Researcher: The target is an acyl dehydratase from Stappia sp.

Target sequence: MTKPGTDWTPLGETRLDTGFARVSQFARALGQEERNAVPATFAATILSDPALTGPVLALAQARGAAVVHQAQEFRYHRDLKPDMRYEVKLEWLQEPGREDRVAVRGLVRDETGDLLQEFRADIVFFENRGTHDGTGAQG

Starting minibinder: MRRRGRRNTARVEVDVDPDATPEEREEAAEEMFERMKDLLREYDPDALDDLSESDVEAAMAFLFDLRRR

Modeller: Every structure and outcome here is a computed view of the interface, not a laboratory measurement.

Researcher: The first variant swaps the binder's Asp17 to Glu, Leu39 to Arg and Asp65 to Lys. Leu39 rests on target Phe74, while the aspartates only graze the target. Does binding rise?

Modeller: No, it is predicted to fall, so the start remains the incumbent. No reliable pose emerges. A charge may suit Phe74's ring poorly, though any of the swaps could be responsible.

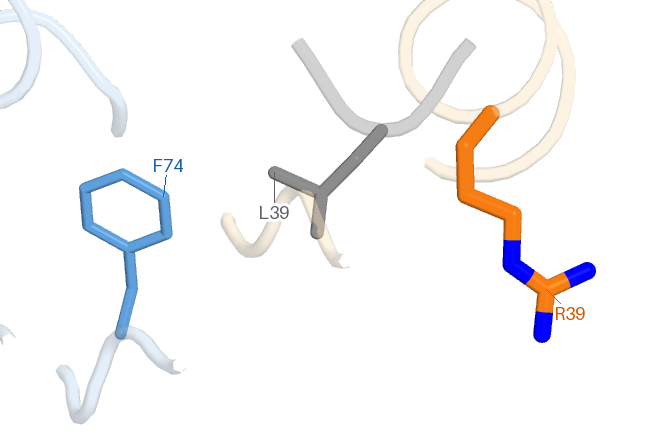
Binder Leu39 to Arg near target Phe74, overlaid on the earlier pose, with the old side chain gray, the new orange and target residues blue. Dashes in these pictures mark polar contacts in a single prediction; only those that persist from model to model count as bonds in the text.

Researcher: Next come Thr9 to Val, Arg25 to Gln and Arg68 to Pro. Thr9 lies against target Glu73 and Arg75, Arg25 against Val68 and Phe126, and Arg68 has no steady partner. Which way does affinity shift?

Modeller: Upward in the prediction, making this the incumbent. The pose moves, but Val9 and Gln25 keep the same partners. Valine favors strands and may steady the binder's, although the contacts single out no cause.

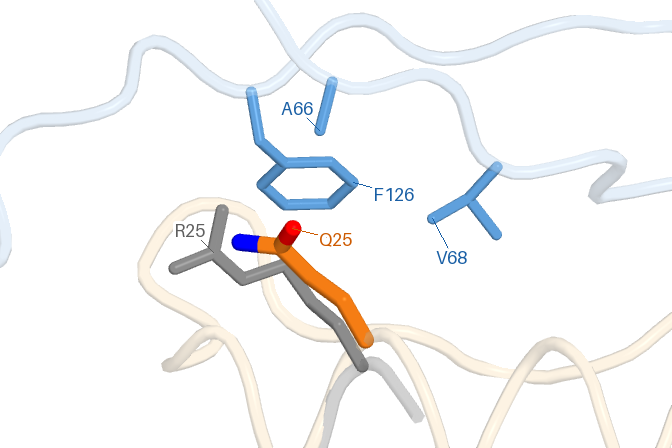
Binder Arg25 to Gln, with target Ala66, Val68 and Phe126.

Researcher: Take Val9 to Met, Ala10 to Gln, Val12 to Gly and Phe62 to Glu. Val9 touches target Glu73 and Arg75, Ala10 and Val12 bond backbone to backbone with Phe74 and Gln72, and Phe62 meets target Gln25, Phe26 and Ala29. Beneficial, detrimental or neutral?

Modeller: Strongly detrimental by prediction, with no dependable pose. Glycine may loosen the paired strand, and glutamate puts a charge against a largely nonpolar patch.

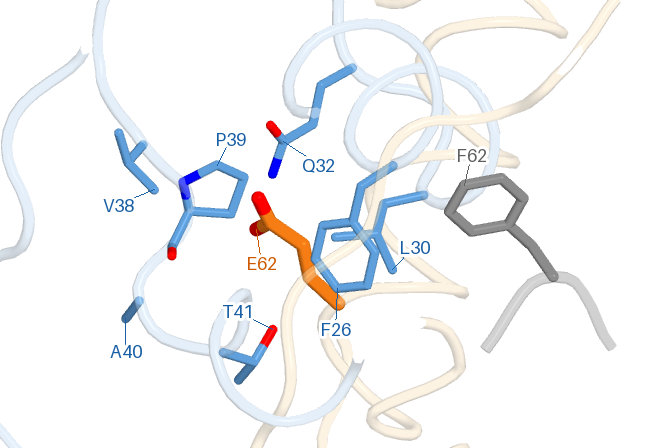
Binder Phe62 to Glu, overlaid on the earlier pose, with target residues including Phe26, Leu30 and Thr41.

Researcher: Does binding rise with Leu48 to Met, Phe62 to Tyr and Leu66 to Val? Leu48 brushes target Leu30, Phe62 sits on that same patch, and Leu66 has no lasting contact.

Modeller: No, predicted binding stays about flat, and the incumbent holds. Tyr62 leaves the patch, Met48 makes only light contact, and Val66 reaches target Thr53. Gains and losses may cancel.

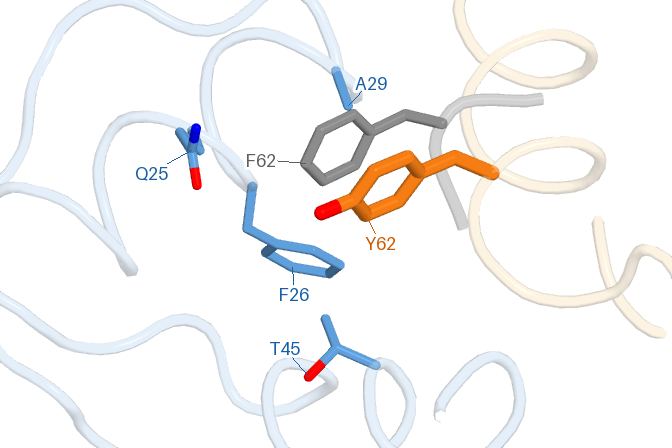
Binder Phe62 to Tyr, with target Gln25, Phe26, Ala29 and Thr45.

Researcher: Predict the direction for Ala10 to Pro, Met36 to Leu and Arg67 to Ser. Ala10 pairs with target Phe74, Met36 lies on Gln72 and Phe74, and Arg67 has no regular partner.

Modeller: Downward; affinity likely drops. Pro10 keeps a backbone bond and adds packing on target Phe74 and Tyr76, while Leu36 keeps its partners. Proline lacks an amide hydrogen and may strain the strand, but its effect isn't isolated.

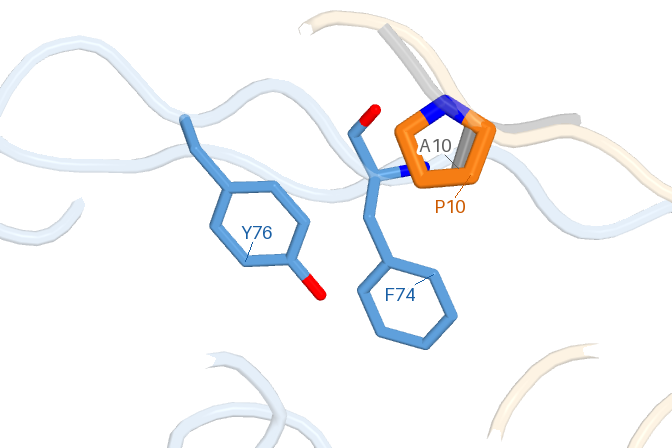
Binder Ala10 to Pro, with target Phe74 and Tyr76.

Researcher: Choose a label for Tyr43 to Arg, Met60 to Tyr, Ala61 to Gly and Asp65 to Leu. Only Tyr43 has steady contacts, with target Thr41 and Tyr76.

Modeller: Beneficial, as modelled, and all four swaps carry forward. The pose shifts, Arg43 keeps both partners, and Gly61 and Leu65 merely skim the target. Tyr60 settles on target Phe26 and Ala44 and hydrogen-bonds to Thr41. A ring with a polar tip plausibly suits that mixed surface.

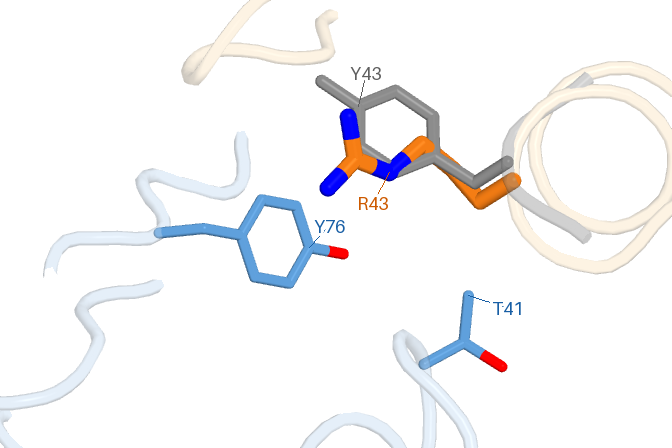
Binder Tyr43 to Arg, with target Thr41 and Tyr76.

Researcher: Does binding rise after Gln25 to Leu, Leu48 to Ile and Phe64 to Val? These currently touch target Val68 and Phe126, Leu30, and His69, respectively.

Modeller: No, it is expected to fall. Leu25 retains only Phe126, while Ile48 and Val64 lose steady contact. Binder Met36 also leaves target Phe74. The branched replacements may fit or reach these surfaces less well.

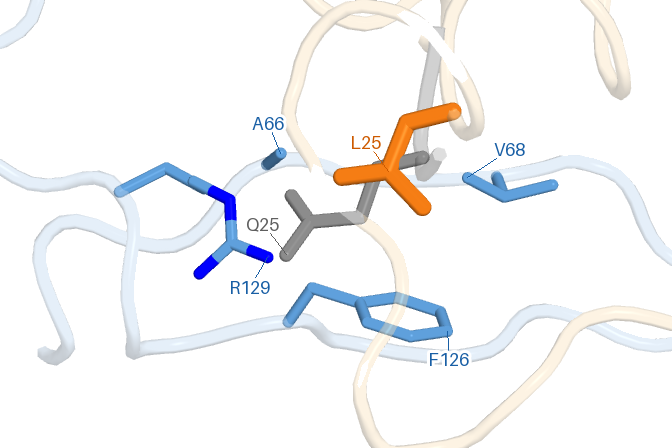
Binder Gln25 to Leu, with target Ala66, Val68, Phe126 and Arg129.

Researcher: Where does affinity go with Ala10 to Tyr, Met36 to Phe and Tyr60 to Ile? Ala10 pairs with target Phe74, Met36 covers Gln72 and Phe74, and Tyr60 holds Phe26, Ala44 and Thr41.

Modeller: Likely downward. Tyr10 adds target Tyr76 and Phe36 keeps its partners, but Ile60 hardly reaches its site and loses the Thr41 bond. That loss may outweigh the additions, including a salt bridge from binder Arg43 to target Asp79.

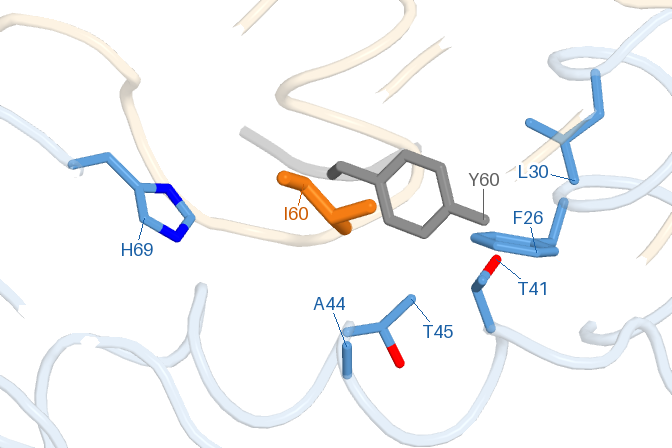
Binder Tyr60 to Ile, with target residues including Phe26, Thr41 and Ala44.

Researcher: How would you label Asn8 to Pro, Gln25 to Leu and Pro68 to Ala? Asn8 has a backbone bond to target Tyr76, Gln25 spans Val68 and Phe126, and Pro68 touches Ala66.

Modeller: Detrimental, the prediction says. Pro8 keeps the bond, but Ala68 makes only glancing contacts. Leu25 again misses target Val68, and binder Ala20 comes off Phe126. Glutamine's longer reach may matter more here than leucine's greasiness.

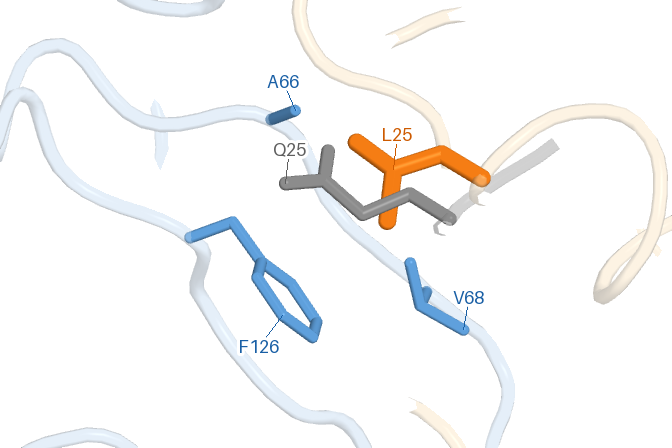
Binder Gln25 to Leu, with target Ala66, Val68 and Phe126.

Researcher: Does binding rise with Ala10 to Leu, Glu13 to Met and Leu63 to Ile? Ala10 pairs with target Phe74, Glu13 lies on Ala71, and Leu63 grazes His69.

Modeller: No, computed binding falls. Leu10 adds target Tyr76, Met13 stays on Ala71 and Ile63 sits closer against His69. However, binder Val14 loses one hydrogen bond to target Gln70, so the extra packing may come at the strand's expense.

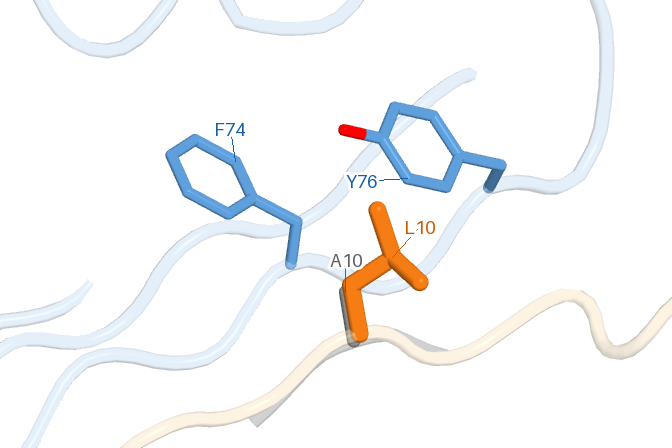
Binder Ala10 to Leu, with target Phe74 and Tyr76.

Researcher: Give the direction for Ala10 to Leu, Gln25 to Arg, Tyr60 to Lys and Phe64 to Trp. Their present target partners are, in order, Phe74; Val68 and Phe126; Phe26, Thr41 and Ala44; and His69.

Modeller: Affinity is predicted to drop. Leu10 again reaches Tyr76 and Arg25 keeps its partners, but the pose moves, and neither Lys60 nor Trp64 finds steady contact. Losing both aromatic contacts is a plausible cause.

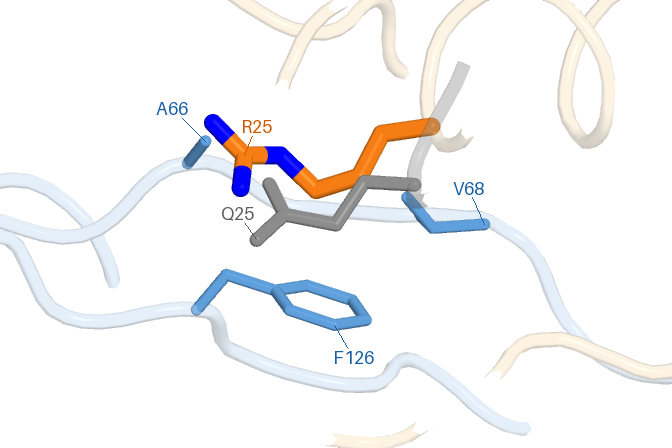
Binder Gln25 to Arg, with target Ala66, Val68 and Phe126.

Researcher: Which label fits Val9 to Thr, Gln25 to Arg and Tyr60 to Met, all returns to starting residues? Val9 touches target Glu73 and Arg75, Gln25 touches Val68 and Phe126, and Tyr60 holds Phe26, Thr41 and Ala44.

Modeller: Detrimental in the model. Thr9 and Arg25 preserve their contacts. Met60 lies on target Thr41 and Phe74 without the hydrogen bond, and binder Met36 leaves Phe74. Methionine probably cannot replace tyrosine's ring and hydroxyl.

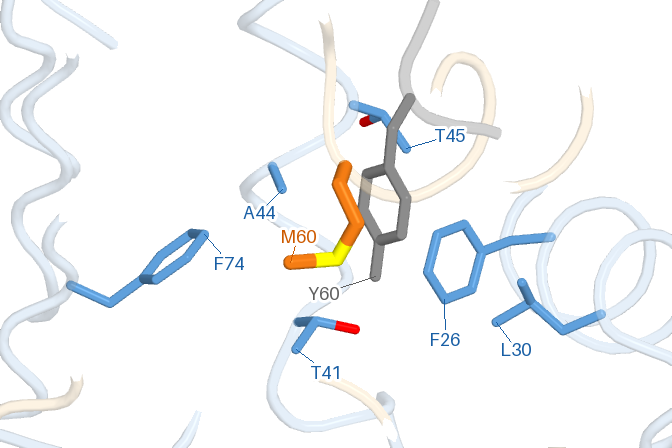
Binder Tyr60 to Met, with target residues including Phe26, Thr41, Ala44 and Phe74.

Researcher: Does binding rise after Val16 to Ile, Leu48 to Ser and Leu66 to Ile? Val16 touches target Phe126, Leu48 touches Leu30, and Leu66 both rests on Val67 and bonds to its backbone.

Modeller: Yes, it is predicted to rise, giving a new incumbent. Ile16 stays on Phe126, Ile66 keeps the backbone bond, and Ser48 trades packing for a backbone bond with Leu30. A small side chain may let that loop approach more closely, though the swaps share the credit.

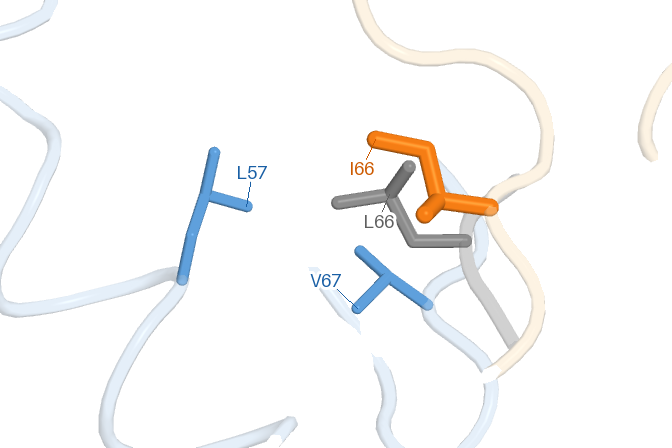
Binder Leu66 to Ile, with target Leu57 and Val67.

Researcher: Which way does affinity move with Tyr60 to Met, Leu63 to Thr and Pro68 to Ile? Tyr60 now covers target Phe26, Leu30, Thr41 and Ala44, Leu63 meets Leu57, and Pro68 lies along Gly64 to Ala66.

Modeller: Likely down. Met60 keeps only Ala44 of those partners, though it gains a backbone bond to target Ser48. Thr63 leaves Leu57, and Ile68 moves toward target Ala60 and Gln61. Reduced nonpolar coverage may explain the drop.

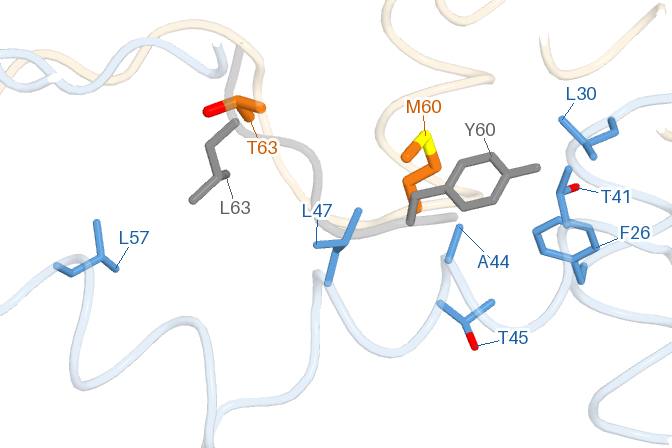
Binder Tyr60 to Met and Leu63 to Thr, with target residues including Phe26, Thr41, Ala44 and Leu57.

Researcher: Label Arg7 to Asp, Ala47 to Thr and Phe62 to Tyr. Arg7 brushes target Tyr76, Ala47 brushes Leu30 and Gln32, and Phe62 sits among Ala44, Leu47, His69 and Gln72.

Modeller: Predicted neutral, so the incumbent stays. Asp7 has no steady contact, Thr47 hydrogen-bonds to target Gln32, and Tyr62 moves to Leu57. Binder Phe64 and Ile66 lose their backbone bonds, perhaps offset by the new contacts.

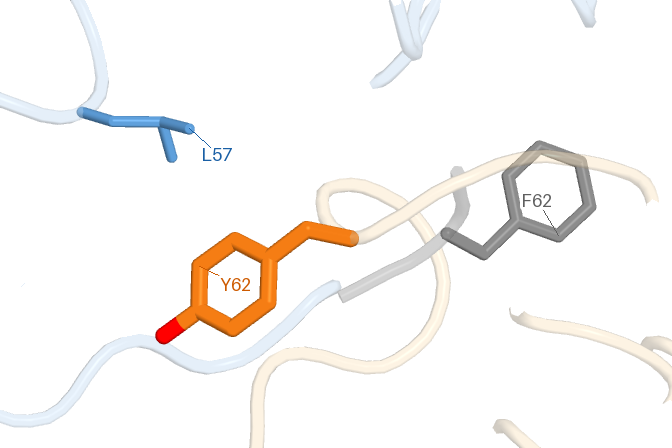
Binder Phe62 to Tyr near target Leu57, with the old binder overlaid on the new pose.

Researcher: Does binding rise with Arg11 to Gln, Arg43 to Lys and Phe64 to Ile? Arg11 forms salt bridges with target Glu73 and Asp122, Arg43 lies on Tyr76, and Phe64 bonds to His69's backbone.

Modeller: No, the prediction falls. Lys43 keeps Tyr76 and adds Thr41, but Ile64 loses its bond, and Gln11 touches Glu73 with neither salt bridge. That acidic pair probably prefers a positive partner.

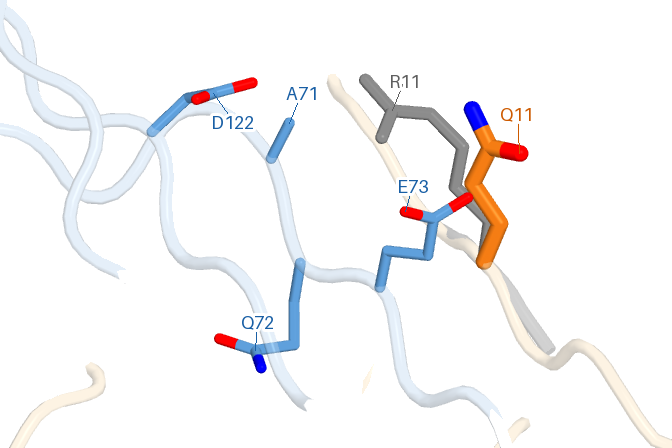
Binder Arg11 to Gln, with target Ala71, Gln72, Glu73 and Asp122.

Researcher: Which design comes out best, and what does this target want?

Modeller: The thirteenth variant, predicted to be far better than the start, with a confidently modelled interface.

Final sequence: MRRRGRRNVARVEVDIDPDATPEEQEEAAEEMFERMKDLLRERDPDASDDLSESDVEAAYGFLFLIRPR

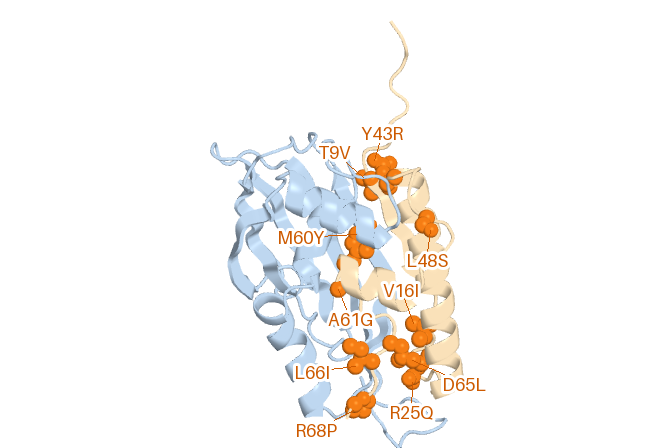
The final complex, with the target pale blue, the binder pale orange and side chains that differ from the start as orange spheres.

Modeller: The predictions favor a binder strand whose residues 8, 10, 12 and 14 pair with target Tyr76, Phe74, Gln72 and Gln70. Along it, they favor a small Ala10 and a positive Arg11 facing target Glu73 and Asp122. Nonpolar Met32, Met36 and Leu39 cover that target strand, while Ile16 and the long, neutral Gln25 meet target Phe126.

They also favor Tyr60, with its ring against target Phe26 and a hydrogen bond to Thr41. Binder Asp44 and Asp46 offer negative charge to target Arg35, small Ser48 bonds to target Leu30, and Leu63 covers target Leu57. Phe64 and Ile66 add backbone bonds to target His69 and Val67.

Variants that enlarge Ala10, put glycine in the strand, add charge at 39 or 62, or replace Tyr60 or Phe64 all fare worse in the predictions. Since every swap comes with others, these are patterns to avoid rather than proven individual effects.